# Fitting a minibinder to an arginine-rich site on a PIN domain

A surface that mixes arginines with exposed leucines and aromatic rings asks a binder to accommodate strong charges while covering nonpolar patches right beside them. Such was the site on this target, a PIN domain-containing protein from a candidate phylum of bacteria, and a few aspartates among the arginines complicated it further. The starting design was a helical minibinder of 81 residues.

Target sequence: MLKVVLDTNQLVSSLLSTRGLQRQLIDAWRQRAFLLLLVPGQIDELAEILSRPKIKKRYRIDPRDREAFLQLFRLDTVLLPHMTAPGVCRDPDDDYLLGCAAAGRADYLVTGDEDLLSIGRYRDVTILSARDFLAIIAR

Starting binder sequence: SKEFDRLEKMLENAKTPEELKKRIKELERVLKKTGNYHPGSLRIVKELKKEAENIKDFEKFKKEVLDSMPIIDILNWLQSQ

Structure prediction before any mutation:
Amino acid sequence: MLKVVLDTNQLVSSLLSTRGLQRQLIDAWRQRAFLLLLVPGQIDELAEILSRPKIKKRYRIDPRDREAFLQLFRLDTVLLPHMTAPGVCRDPDDDYLLGCAAAGRADYLVTGDEDLLSIGRYRDVTILSARDFLAIIAR
Amino acid sequence: SKEFDRLEKMLENAKTPEELKKRIKELERVLKKTGNYHPGSLRIVKELKKEAENIKDFEKFKKEVLDSMPIIDILNWLQSQ
Repeated sequence: MLKVVLDTNQLVSSLLSTRGLQRQLIDAWRQRAFLLLLVPGQIDELAEILSRPKIKKRYRIDPRDREAFLQLFRLDTVLLPHMTAPGVCRDPDDDYLLGCAAAGRADYLVTGDEDLLSIGRYRDVTILSARDFLAIIAR
Repeated sequence: SKEFDRLEKMLENAKTPEELKKRIKELERVLKKTGNYHPGSLRIVKELKKEAENIKDFEKFKKEVLDSMPIIDILNWLQSQ
């Protein structure tokens, strides 16, 4: 089974999108097309984003719904161990994400971040867009 | 899922406030009939149903209804796990 890290924007967009590539990502995960790996701190970051007033109002998410989403990501994912940033990326958050993905032996890191996409590959991790990833798993 | 896609299209194709209101009631009926809905899904639909009694801006409200559908779908899927 392919081991995949999604950046946090991909995780949030996948939960909240009605259609398009982000909806296809969450549907593929629900169908067990890949194993979702979580980088330490992503669950807390998701919780913070889902608590923002504009997100709560637009999507009608109350605290119980938020907890249900967080439980989902705790039960059906693999939490990666904490890793020291490798010093590959300018942005420390991107650097940490990529370092954890590599140490956790992810096959793919899925992101919309052009700086990460420009790296293309780091150790055994292929960095690609949601579009390119979905094309791979559709084969 | 096929059921989620059908329900979403039903709501998206509503052309009047009265149609949208009726289709939100149908959404509630389908959720209750499955018997395995997440409490948050039903809460959201009840909120939408109450707001549909006095729609001030049809296109804006319809967008809010459609934006709620992914949340309803994921919560129900979680409940079924």

Every structure and outcome here came from computation, and none from measurement.

In the starting model, binder helix 4 laid P70, I71, I74, L75, W77 and L78 across a target surface that included L16, Y59, F69 and L72. Helix 3 met the target's R60, D62 and D65, while helix 1 reached its R19 and R23. Each variant was made from the working design, the best one up to that point, and compared with it.

## K9→E

The change K9→E in binder helix 1 was predicted to boost binding. Neither lysine nor glutamate held a steady contact with the target, and the neighboring binder E8 lost its salt bridge to target R19, so the contacts did not explain the gain. A more negative binder may simply have suited this positive site. E9 entered the working design.

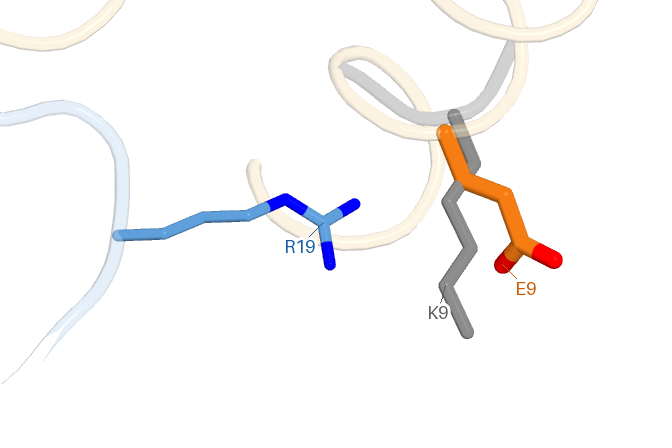
Binder K9→E is shown with target R19, with the old side chain in gray, the new one in orange and the target residue in blue. Only one of the repeated predictions is pictured each time, with dashes for its possible hydrogen bonds; the discussion ignores those that don't recur across predictions.

## I74→M

In binder helix 4, I74→M came out about level in the prediction. Isoleucine rested against target R30 and F69, and the longer, more flexible methionine kept both while reaching target L15 and I26. The wider reach brought no clear advantage, and the working design kept I74.

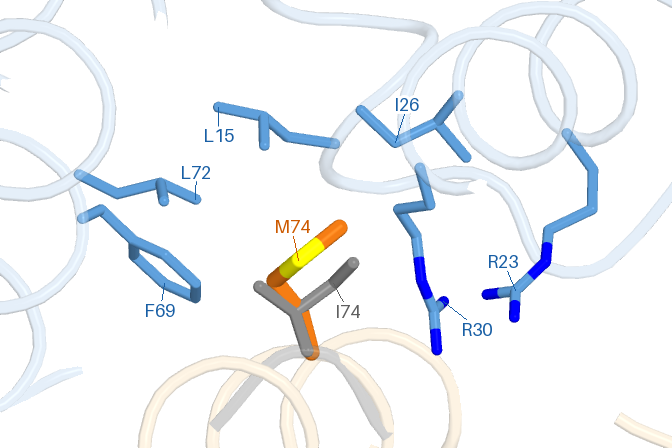
Binder I74→M is shown among target L15, R23, I26, R30, F69 and L72.

## P70→I

P70→I was predicted to destabilize the complex severely. The proline, in binder helix 4, had nestled against target L16, S17 and T18. The variant could not be placed reliably on the target, which left no new contacts to interpret. A bulky, branched side chain may have fitted poorly where the compact ring had been, or the helix may have needed proline for its local shape. P70 stayed.

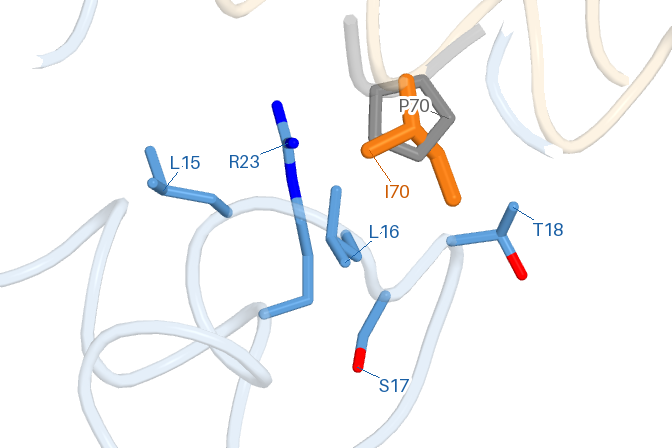
Binder P70→I is overlaid on the earlier design's pose, beside target L15, L16, S17, T18 and R23.

## D73→F

A large reduction in affinity was expected from D73→F, also in binder helix 4. The aspartate had formed salt bridges with target R23 and R30, despite lying near the like-charged target D27. Phenylalanine removed that repulsion but merely leaned on R30. Binder E8 gained a salt bridge to target R23, and binder I71 reached target L16, yet these apparently could not make up for losing a carboxylate between arginines. The change was dropped.

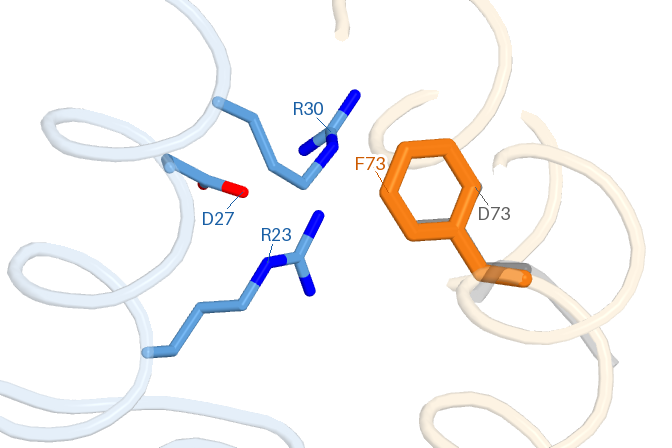
Binder D73→F is shown with target R23, D27 and R30.

## E8→A

E8→A was expected neither to help nor to hurt. In the working design this helix 1 glutamate only grazed target T18, as did the alanine. Target T18 also picked up contact with binder F4 and a hydrogen bond from the backbone of binder L66, without any net benefit. E8 was retained.

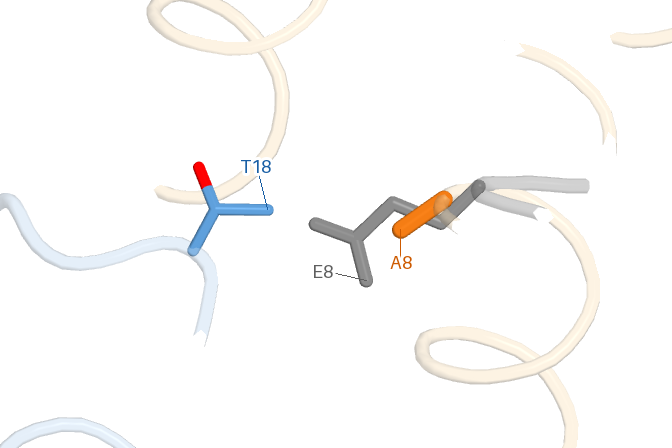
Binder E8→A appears next to target T18.

## D67→W

The D67→W variant came out behind in the prediction. On binder helix 4, aspartate had paired with target R58 and touched Y59, whereas tryptophan lay against both without the charge pairing. Farther along, binder W77 and Q81 gained contacts with target R32, and binder L78 with target F73, while binder I71 lost target F69. Some like-charge encounters also eased. The lost salt bridge plausibly outweighed the gains, though so many shifts left the cause uncertain. D67 remained.

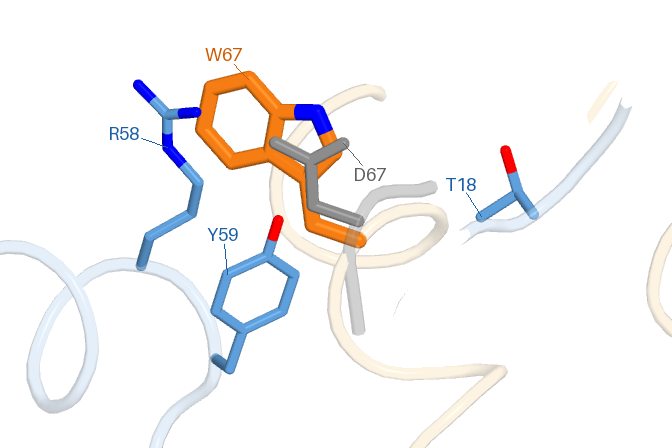
Binder D67→W is shown with target T18, R58 and Y59.

## E12→H

E12→H, in binder helix 1, was predicted to diminish binding. Glutamate had made a salt bridge to target R19, while histidine, shorter and mostly uncharged, found no lasting partner. Helix 4 contacts shifted too, with gains at target R32 and F73, but binder I71 parted from target F69 and binder L75 from target D65. The missing charge pair was the simplest explanation, and E12 was kept.

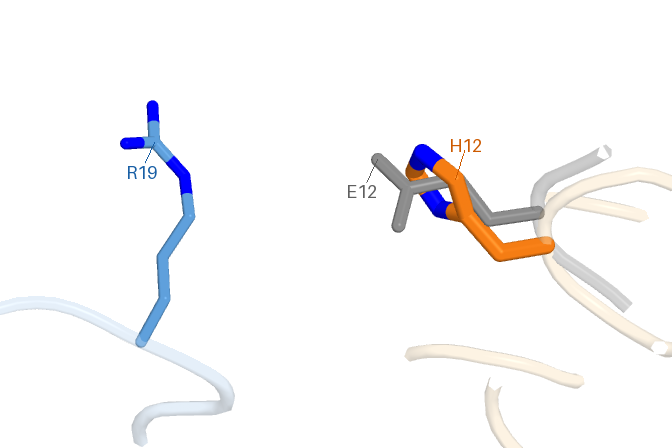
Binder E12→H appears with target R19.

## R43→K

R43→K in binder helix 3 was expected to hurt badly. Arginine had lain against target D62, formed salt bridges with D62 and D65, and donated a hydrogen bond to the target backbone at R60. Lysine kept only the D62 bridge, and binder L75 lost contact with target F69. Positive charge alone seemed insufficient: arginine's broad guanidinium group can serve several partners across a span that lysine's single amine cannot cover. The working design was unchanged.

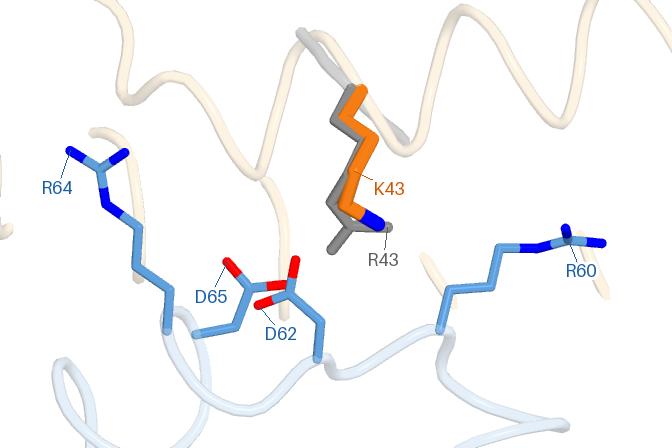
Binder R43→K is shown with target R60, D62, R64 and D65.

## L78→I

Near the end of binder helix 4, L78→I was expected to enhance affinity. Leucine had touched target A68 and L72, and isoleucine held both while adding F69. Branching closer to the backbone probably fitted this nonpolar patch more snugly at no cost in size. A contact also appeared between binder P39 and target R64. I78 was carried forward with E9.

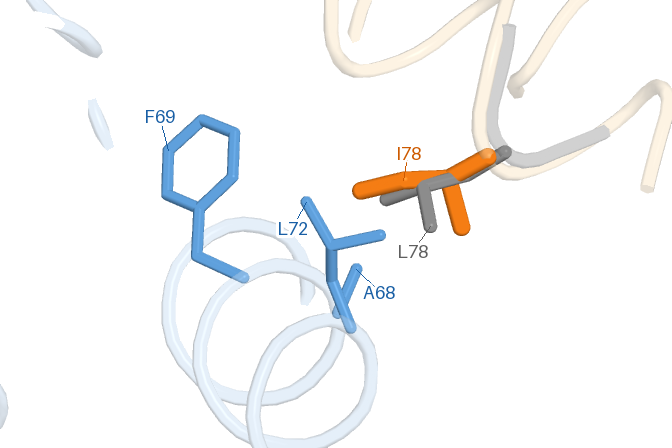
Binder L78→I is shown against target A68, F69 and L72.

## R43→K again

Repeated in the updated working design, R43→K came out far behind in the prediction. Lysine again held only target D62, giving up the D65 salt bridge and the hydrogen bond to the R60 backbone, and binder P39 left target R64. The same losses in a second background strengthened the inference that arginine's geometry mattered. R43 stayed.

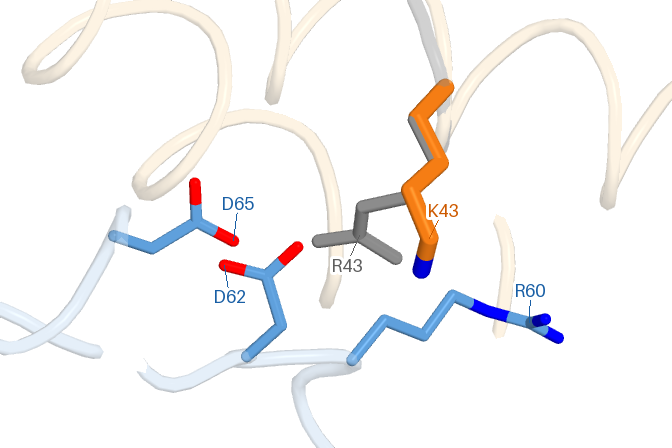
Binder R43→K appears with target R60, D62 and D65.

## L66→V

L66→V was predicted to destabilize the complex. Either side chain at this helix 4 position only brushed target T18, and the one contact lost was between binder P39 and target R64, so the interface offered little explanation. Valine's weaker preference for helices may have been responsible. The change was not kept.

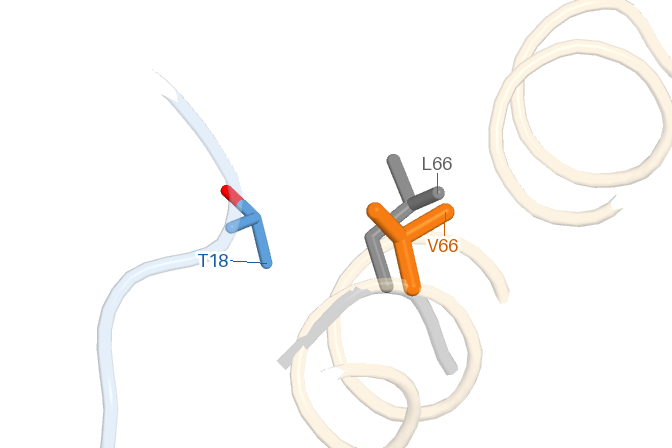
Binder L66→V is shown beside target T18.

## E47→L

In binder helix 3, E47→L was predicted to diminish binding sharply. Glutamate had joined binder E51 and E64 in forming salt bridges to target R60. Leucine still touched that arginine but could not balance its charge, and a new contact between binder I71 and target L16 did not compensate. R60 apparently needed this acid even with others nearby, and E47 was retained.

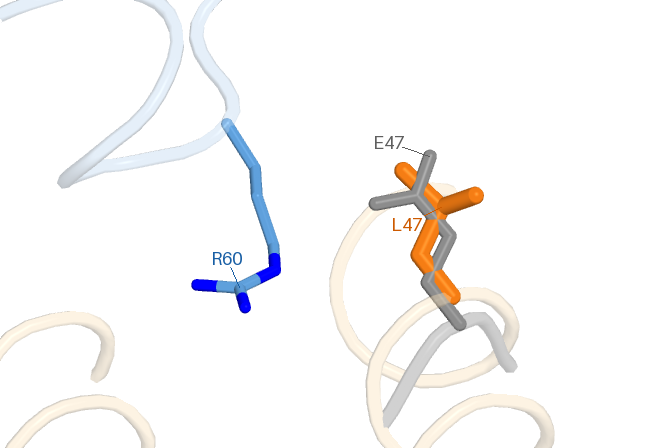
Binder E47→L is shown with target R60.

## L66→K

L66→K left predicted binding about where it was. Lysine settled against target T18, which leucine had only skimmed, while binder P39 lost target R64. Because that contact had also vanished with valine, it was an unlikely cause of valine's setback. Lysine and leucine both suit helices, which fitted the idea that position 66 mattered mainly for binder structure. The working design kept L66.

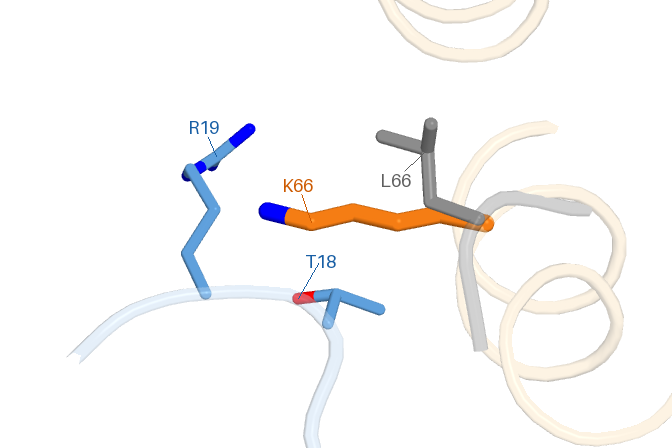
Binder L66→K appears with target T18 and R19.

## E12→F

E12→F was expected to reduce affinity. The salt bridge from binder helix 1 to target R19 gave way to a glancing touch from the ring, and binder P39 lost target R64. Aromatic rings can stack on arginine, but neither histidine nor phenylalanine engaged it well here, suggesting that the position called for negative charge. E12 remained.

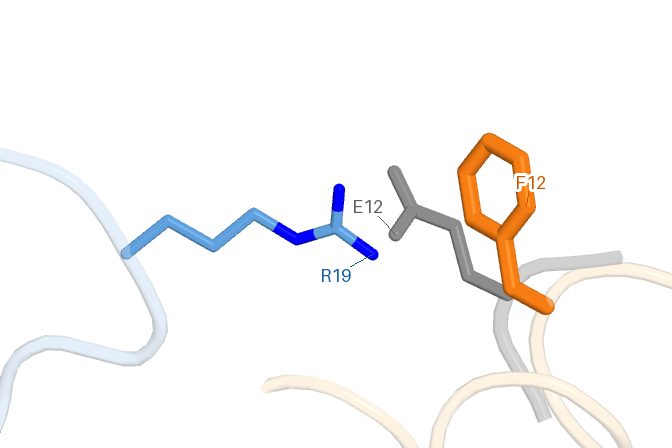
Binder E12→F is shown beside target R19.

## P39→A

The prediction barely distinguished P39→A from the working design. Proline in binder helix 3 had touched target R64, and alanine made no persistent contact. That interaction therefore looked dispensable, which also pointed to local packing as the likelier source of the gain from L78→I. P39 was left in place.

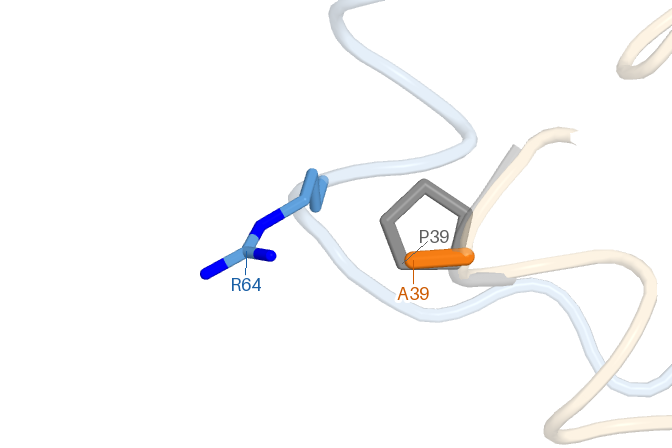
Binder P39→A is shown with target R64.

## P70→A

With P70→A, the binder came out behind in the prediction. Alanine kept target T18 but lost L16 and S17. Elsewhere, binder E12 gained packing against target R19, and binder P39 lost target R64. The setback was smaller than with isoleucine, and together the variants suggested that proline's ring matched this stretch of the target better than either a smaller or a bulkier side chain. P70 was kept.

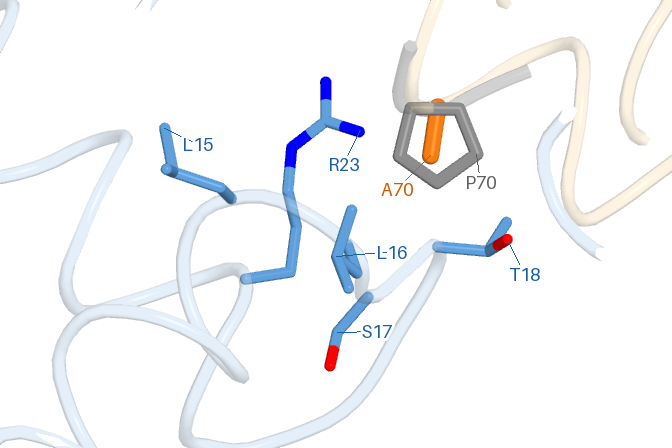
Binder P70→A appears among target L15, L16, S17, T18 and R23.

## I74→M again

Made in the design containing I78, I74→M was predicted to stabilize the complex. As before, methionine preserved isoleucine's contacts with target R30 and F69 and extended to L15 and I26. The only sequence difference from the earlier, neutral attempt was L78→I, a helical turn away. Since binder residues 74 and 78 now both touched target F69, they may have packed better as a pair, although methionine's own contacts did not explain the difference. M74 joined the working design.

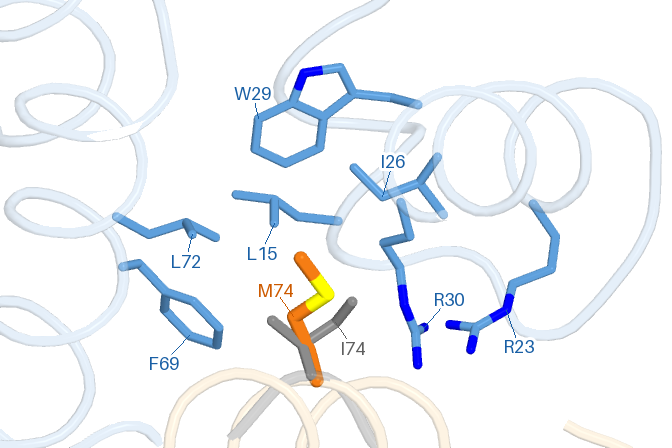
Binder I74→M is shown among target L15, R23, I26, W29, R30, F69 and L72.

## E53→K

No real shift in affinity was expected from E53→K. Neither residue at this position in binder helix 3 engaged the target steadily. That a charge reversal was tolerated here cautioned against explaining K9→E by net charge alone, since location probably mattered as well. E53 stayed.

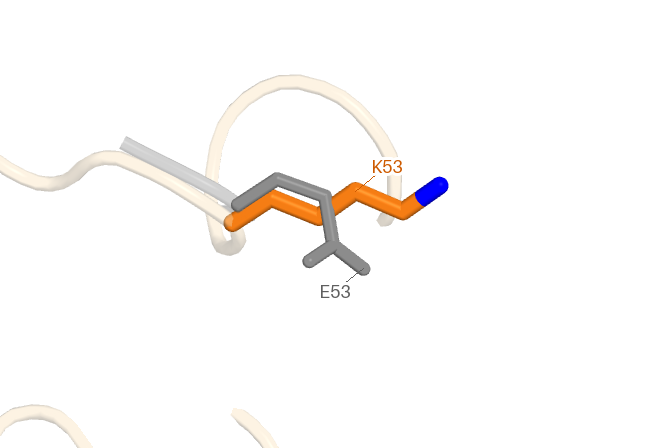
Binder E53→K is shown with no target residue near enough to be drawn.

## E8→D

E8→D came out roughly even in the prediction. In the model of the working design, binder E8 was once more paired with target R19, and the shorter aspartate preserved that salt bridge. With alanine also tolerated earlier, this helix 1 position seemed permissive. The change was not adopted.

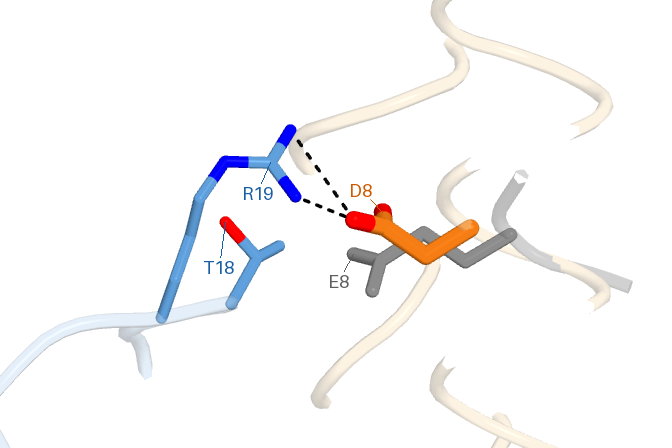
Binder E8→D appears with target T18 and R19.

## The design with K9→E + I74→M + L78→I

The best design overall combined K9→E + I74→M + L78→I. It came out far ahead of the starting binder in the prediction, and its interface was modelled with confidence.

Final binder sequence: SKEFDRLEEMLENAKTPEELKKRIKELERVLKKTGNYHPGSLRIVKELKKEAENIKDFEKFKKEVLDSMPIIDMLNWIQSQ

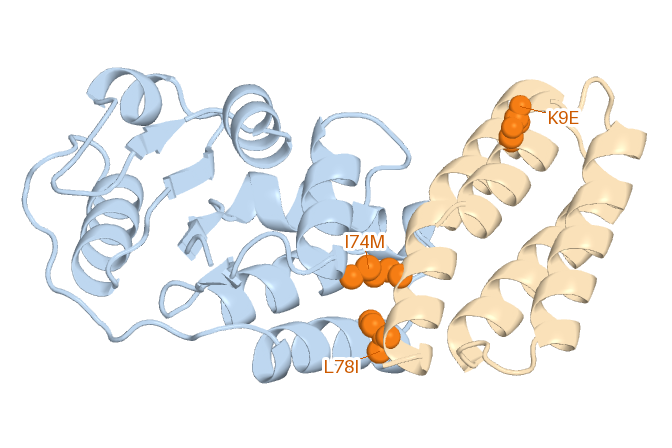
The whole final complex is shown with the target in pale blue, the binder in pale orange and the changed side chains E9, M74 and I78 as orange spheres.

## What this target wanted from a binder

The predictions favored acids placed directly against the target's arginines: binder E12 at R19, E47 at R60, D67 at R58, and D73 between R23 and R30. Every aromatic or aliphatic replacement tried at those positions was expected to hurt, most severely at 47 and 73. Binder E51 and E64 also paired with target R60 but were never varied. The target's acidic D62 and D65 were best served by arginine at binder position 43, where lysine fell far short.

On the nonpolar patch, the predictions favored closely fitted shapes along binder helix 4. These were proline at 70 against target L16, S17 and T18, isoleucine at 78 over target A68, F69 and L72, and methionine at 74 reaching target L15 and I26, which helped only once I78 was present. Binder I71, L75 and W77 completed that face without being tested.

At the margins, glutamate was favored over lysine at binder position 9, positions 8, 39 and 53 tolerated the changes tried, and position 66 accepted lysine but not valine. The predictions argued most strongly against trading the central salt bridges for hydrophobic bulk, replacing binder P70, and treating lysine as a stand-in for binder R43.